The binder covers a patch of MhqR, an HTH-type transcriptional regulator from Roseovarius, where an alanine-rich helix face lies beside the end of another helix and the loop that follows it.

The target sequence is: MSRTPQNLSAWQVLSRTHRRLQSHLDSALKAEGLPPLDVLDALAALDAGTDGQTAKSLEGRLMLPQYGVSRLLDRMEKDGLIRRVADASDKRLKHVHLTETGRATLAAMVQTRDAALDAFLAPRAKPGQLDRITDLLSLLDQDLSEPTSG

The starting minibinder, 94 residues long, is: SILDEIVKKLAELLKKGDTEGAVEYILENAEKYKLKAIDFIKIFSQLDKMGMTEEMYEFALKVSESDGEEKQIKNNPAGPVFIYLLQRAREKQQ

Predicted complex (target, then binder):
Amino acid sequence: MSRTPQNLSAWQVLSRTHRRLQSHLDSALKAEGLPPLDVLDALAALDAGTDGQTAKSLEGRLMLPQYGVSRLLDRMEKDGLIRRVADASDKRLKHVHLTETGRATLAAMVQTRDAALDAFLAPRAKPGQLDRITDLLSLLDQDLSEPTSG
Amino acid sequence: SILDEIVKKLAELLKKGDTEGAVEYILENAEKYKLKAIDFIKIFSQLDKMGMTEEMYEFALKVSESDGEEKQIKNNPAGPVFIYLLQRAREKQQ
């Protein structure tokens, strides 16, 4: 007995809902003149890590290819959110640092995103439903993030 | 630019320790010019480059001592930067 229709339906709803909610949150950020969620993700990754992270270390943390990370960092540097400093011994290796503007921008974006997310979810989803969704998705995410045993 | 004039005036008020004047100025100009959170981030960045970080921390701490002023700023587009400054000021006291 195939579960393919049920599995496909779950995937399609999840995928569509994720895209639409991200667009909703991006709109809330834009209303405040703030950058979109991909910038928030990069700033948060830099804030959580040690100073002097590289573009390569961010590829894995952001799940983006080198070109995608490079383009994102170029935009962020142009906006004054980060600065890149060449490594003293290998000038092709660049260390990425948050500026104070970057830290302030991250704080503003987190507050704006959290407020928008709460305003959307609180009247629409019960806490128990959110807990069950979180439990399931966290389990799936852990399985997908682990190296394949072989 | 209008943000440059705001930075200059805020710097004057902060150097004087005129907390109430700075709050009134922030609220008035946010309304008058329809400022957004990004504008206050730019203002903060310029004040920081001018070496006024400690004055900004003192401002945030003093505003937090007045429930009325704190509420007004938190409900203003300056709110996110204010919350950030207050958090950083409290971390430095520890």

Binder helix 3 reaches from the target's Glu32 and Gly33 across to its Glu100, while binder helix 6 lies along the target from Glu100 to Gln111. Every structure and outcome here comes from prediction rather than measurement.

## Positions 38 and 83

Binder Ile38 shares a backbone hydrogen bond with target Glu32 and rests on Gly33; binder Ile83 grazes target Gln111. Do I38V and I83V improve binding?

No, predicted binding stays about the same, and the start remains the running best. Val38 keeps both contacts and Val83 settles against target Gln111, so the lost methyl groups seem dispensable.

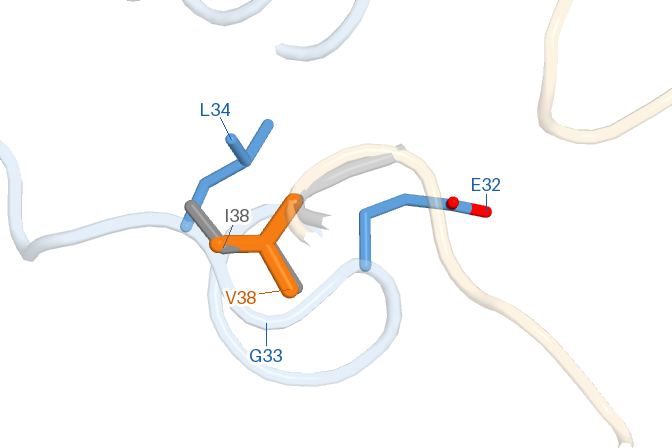
I38V is shown beside target Glu32, Gly33 and Leu34, with the old side chain gray, the new orange and the target's residues blue. Here and below, any dashes link polar atoms that lie close in one sampled model; a bond that most other predictions lack is treated as absent in the text.

## Positions 38 and 45

Binder Ile38 meets target Glu32 and Gly33, while binder Ser45 hydrogen-bonds to target Thr101. What impact do I38T and S45Q have?

Predicted binding strength falls sharply, and no reliable pose emerges. Threonine may be too polar, or glutamine too long for serine's bond, but neither is tested alone.

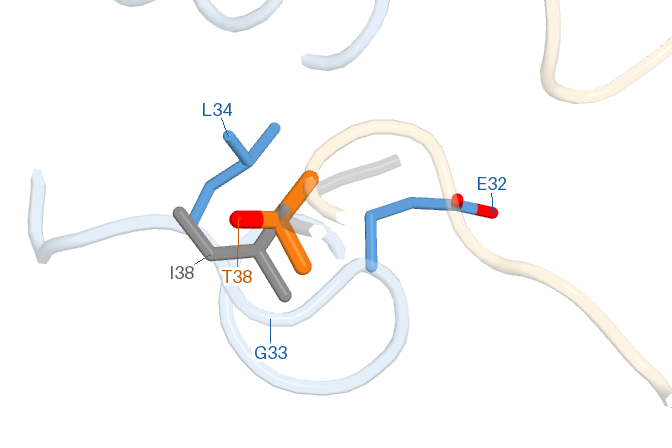
I38T is shown with target Glu32, Gly33 and Leu34.

## Positions 37 and 41

Binder Ala37 touches target Glu32 and bonds to it through its backbone; binder Ile41 leans on target Thr105. How do A37I and I41G change binding?

They severely erode predicted binding, leaving the binder's placement uncertain. Glycine removes a packing side chain and may loosen helix 3, while branched isoleucine could crowd the target.

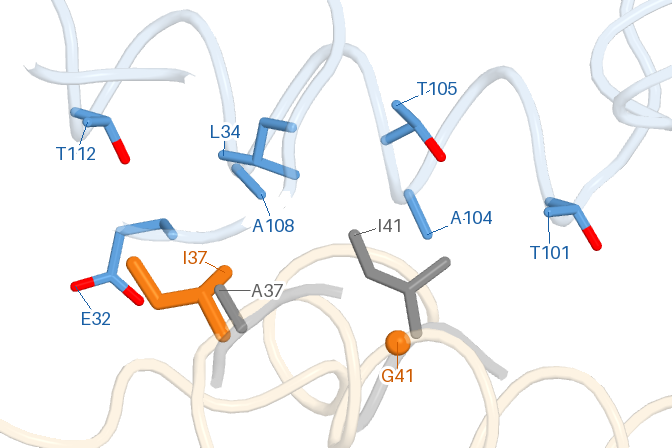
A37I and I41G are laid onto the earlier pose near target Glu32 and Thr105.

## Positions 83 and 84

On binder helix 6, Ile83 skims target Gln111, and Tyr84 covers target Arg103, Ala104 and Ala107 while hydrogen-bonding to Glu100. With I83L and Y84F, is binding up, down or flat?

Up, in the prediction, and this variant becomes the running best. Leu83 packs against target Gln111, and Phe84 keeps the ring's contacts without the hydrogen bond. Nonpolar packing may matter more than that bond, though either replacement could supply the gain.

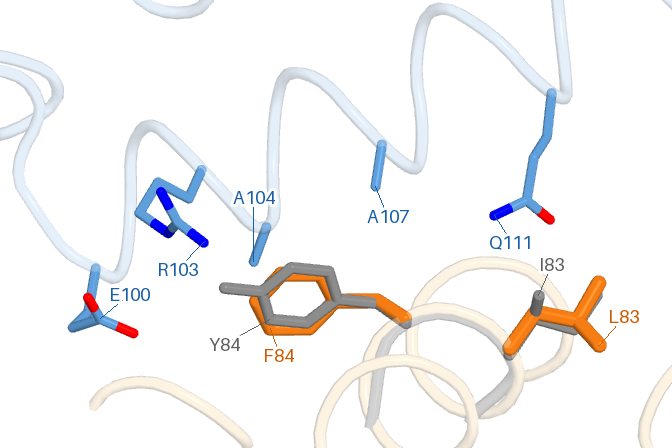
Y84F and I83L face target Glu100, Arg103, Ala104, Ala107 and Gln111.

## Positions 37 and 41 again

Binder Ala37 sits against target Glu32, and binder Ile41 against target Thr105. What is the predicted consequence of A37K and I41V?

Improvement. Both join the running best. Lys37 retains alanine's contacts and adds hydrogen bonds to target Gln111 and Thr112. Val41 touches target Ala104 and Thr105, and binder Ile38 now reaches target Leu34. Lysine's length plausibly bridges the two parts of the site, while the smaller valine may ease the fit.

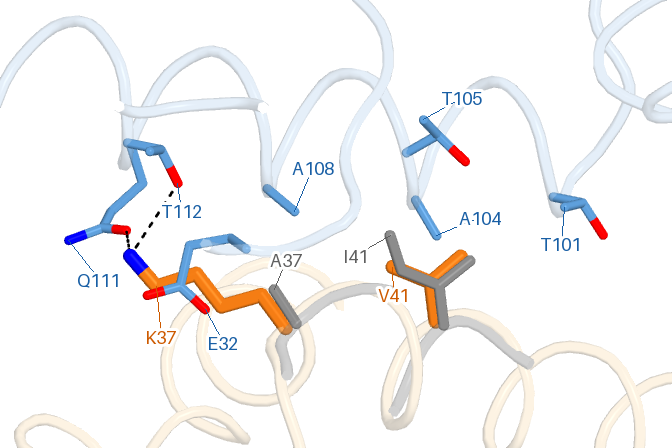
A37K and I41V appear with target Glu32, Ala104, Thr105, Gln111 and Thr112.

## Positions 7 and 88

Binder Val7, in helix 1, has no lasting target contact. Binder Arg88 forms a salt bridge with target Glu100 but lies near the target's positive Arg103. Do V7A and R88K strengthen binding?

No, modelled binding hardly changes, and neither is kept. Ala7 makes no steady contact and Lys88 only brushes target Glu100, suggesting that the salt bridge contributes little overall.

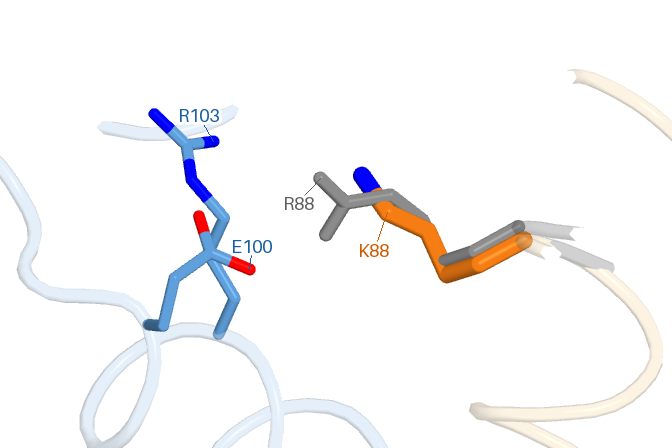
R88K is shown with target Glu100 and Arg103.

## Positions 38 and 57

Binder Ile38 bonds to target Glu32 and covers Gly33 and Leu34; binder Tyr57, in helix 4, makes no steady contact. What do I38N and Y57L do to binding strength?

Computed strength drops steeply. Yet Asn38 keeps those contacts and adds a hydrogen bond to the backbone of target Gly33, while Leu57 stays uninvolved. The contacts don't explain the loss; burying a polar amide or disturbing the binder's fold might.

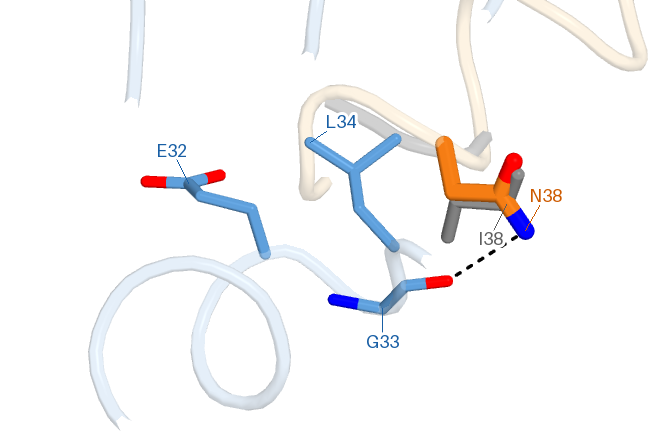
I38N appears beside target Glu32, Gly33 and Leu34.

## Positions 80 and 84

Binder Pro80 rests on target Ala108 and Gln111, and binder Phe84 on target Arg103, Ala104 and Ala107. How do P80F and F84Y alter binding?

They greatly weaken predicted binding. Phe80 additionally touches target Ala107, while Tyr84 regains its bond to target Glu100 but leaves Ala104. A bulky ring replacing proline may change how helix 6 sits.

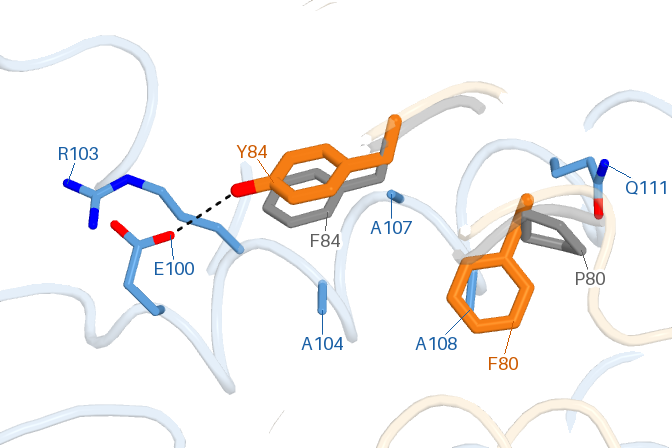
F84Y and P80F face target Glu100, Ala104, Ala107, Ala108 and Gln111.

## Positions 24 and 44

Binder Glu24, in helix 2, has no stable target contact; binder Phe44 lies against target Glu100 and Ala104. Do E24D and F44H send binding up, down or neither?

Neither: the prediction is roughly flat, and the running best stands. Asp24 remains uninvolved and His44 scarcely reaches the old partners, so close packing here appears optional.

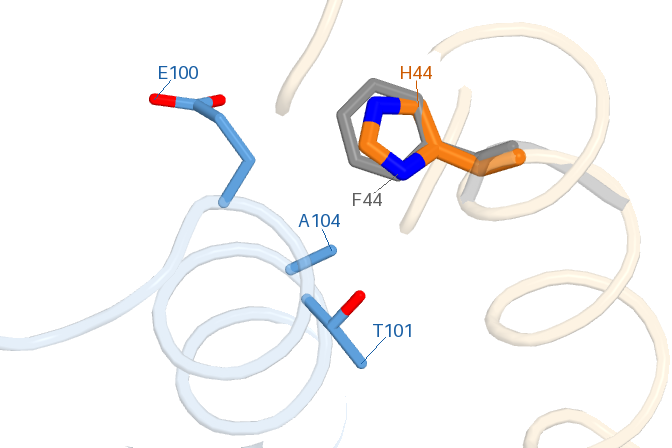
F44H is shown with target Glu100, Thr101 and Ala104.

## Positions 44 and 84

Binder Phe44 contacts target Glu100 and Ala104, and binder Phe84 covers target Arg103, Ala104 and Ala107. What predicted effect do F44H and F84Y have?

Essentially none, so neither is carried forward. Both new rings keep those contacts, and Tyr84 also touches and hydrogen-bonds to target Glu100. Tyrosine thus seems tolerated, which points tentatively to P80F for the earlier loss and I83L for the earlier gain.

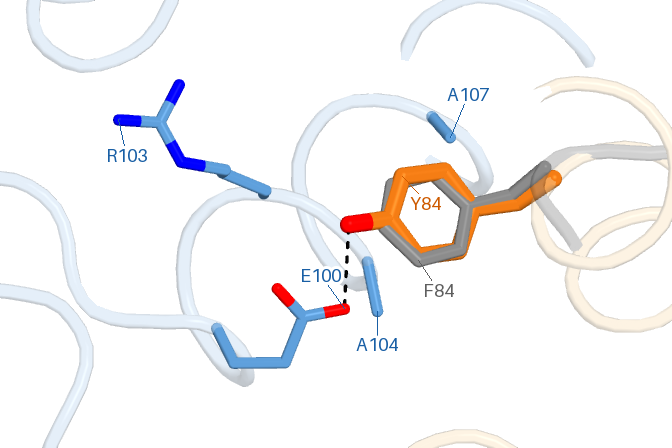
F84Y appears with target Glu100, Arg103, Ala104 and Ala107.

## Positions 37 and 45

Binder Lys37 links target Glu32, Gln111 and Thr112, while binder Ser45 bonds to target Thr101. Do K37N and S45D make binding better?

No, it is predicted to be far worse, with no dependable pose. Asparagine probably lacks lysine's reach, and aspartate may be repelled by target Glu100.

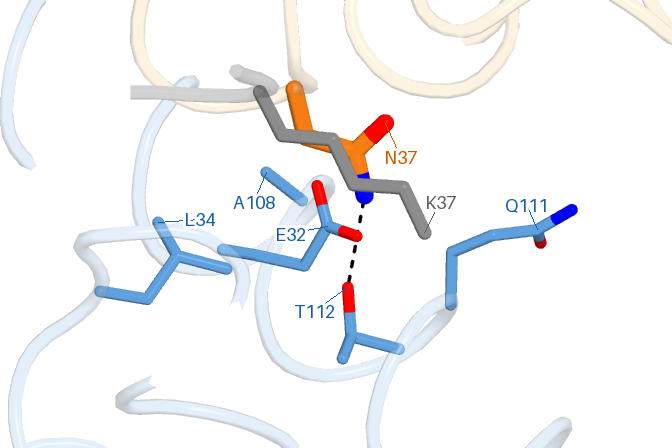
K37N is shown among target Glu32, Gln111 and Thr112.

## Positions 84 and 88

Binder Phe84 spans target Arg103, Ala104 and Ala107, and binder Arg88 pairs with target Glu100. What is the impact of F84L and R88E?

Expected binding strength decreases greatly, and the pose shifts. Leu84 retains only target Ala107, and Glu88 grazes target Arg103 and Ala107. Binder Leu85 meets target Ala104, but binder Phe44, Ser45 and Pro80 lose some packing, and binder Lys92 nears the like-charged target Arg103. Losing the broad ring, reversing the charge, or both may unseat helix 6.

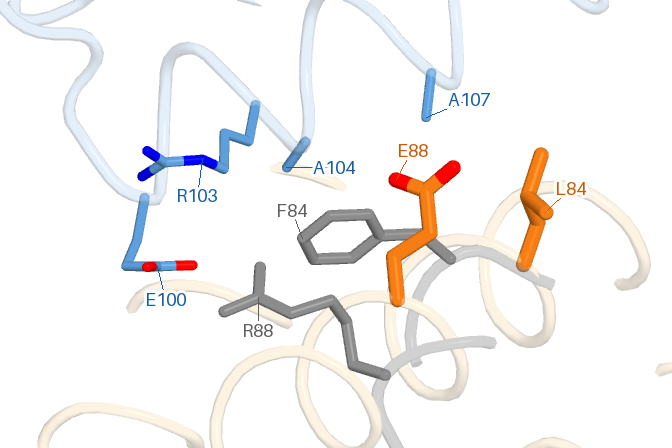
F84L and R88E face target Glu100, Arg103, Ala104 and Ala107.

## Positions 37 and 45 again

Binder Lys37 bonds to target Glu32, Gln111 and Thr112, and binder Ser45 to target Thr101. How do K37M and S45V change binding?

They cut modelled binding heavily. Met37 keeps target Glu32 and touches Leu34 and Ala108, while Val45 makes only glancing contacts. Binder Phe44 and Pro80 lose some packing, and binder Asp48 approaches the negative target Glu100. Nonpolar contact apparently cannot make up for the side-chain hydrogen bonds lost at both positions.

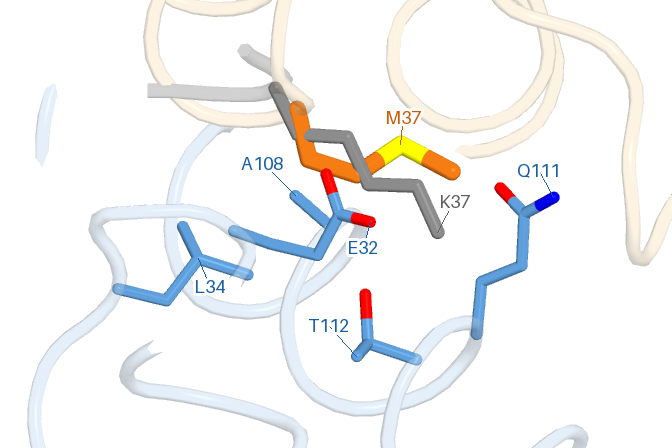
K37M appears among target Glu32, Leu34, Ala108, Gln111 and Thr112.

## Positions 36 and 41

Binder Lys36, in a loop, touches target Glu32; binder Val41 covers target Ala104 and Thr105. With K36R and V41P, is binding up, down or flat?

Far down, by prediction. Both replacements preserve those contacts, but binder Lys37 loses its bond to target Thr112. Proline lacks a backbone amide hydrogen and may distort helix 3.

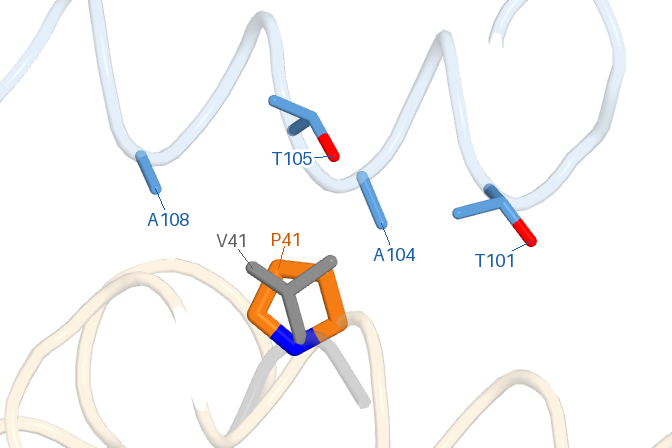
V41P is shown with target Thr101, Ala104, Thr105 and Ala108.

## Positions 36 and 37

Binder Lys36 and Lys37 both lean on target Glu32, the latter also reaching target Gln111 and Thr112. What is predicted for K36Y and K37Y?

Decline. It is a large one, and no trustworthy pose remains. The bulky rings may fit poorly where flexible lysines lay.

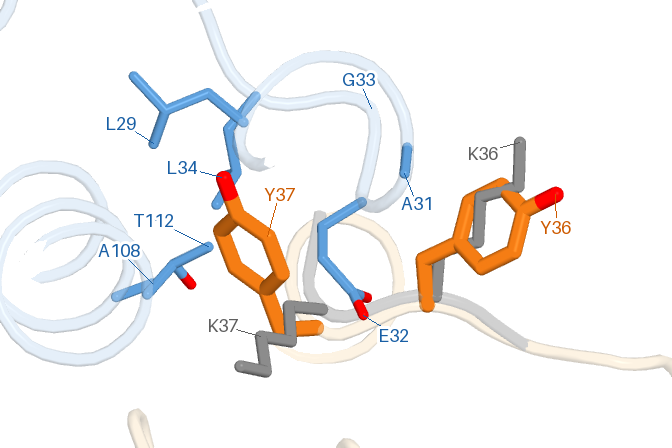
K37Y and K36Y are laid onto the earlier pose near target Glu32, Leu34 and Thr112.

## What this target wants

The best design carries A37K, I41V, I83L and Y84F, and is predicted to bind far better than the start, with a confidently modelled interface.

Its sequence is: SILDEIVKKLAELLKKGDTEGAVEYILENAEKYKLKKIDFVKIFSQLDKMGMTEEMYEFALKVSESDGEEKQIKNNPAGPVFLFLLQRAREKQQ

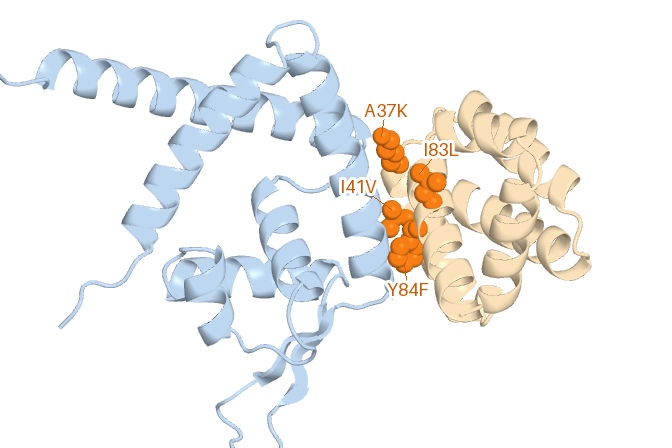
The final complex shows the target in pale blue, the binder in pale orange and side chains changed from the start as orange spheres.

On binder helix 3, the predictions favor a long hydrogen-bond donor, Lys37, reaching target Gln111 and Thr112, and nonpolar isoleucine or valine at 38 against the target loop. Both positions hold target Glu32 through the backbone. Compact Val41 suits target Ala104 and Thr105, and small, polar Ser45 suits target Thr101.

On helix 6, they favor compact Pro80, Leu83 against target Gln111, and an aromatic ring at 84 over the target's alanines. Histidine at binder position 44 and lysine at 88 are tolerated.

They disfavor variants with glycine or proline at 41, polar residues at 38, bulk at 80, substitutes for Lys37 or Ser45, or leucine at 84 with glutamate at 88. These replacements were all tried in pairs, so each individual preference remains an inference.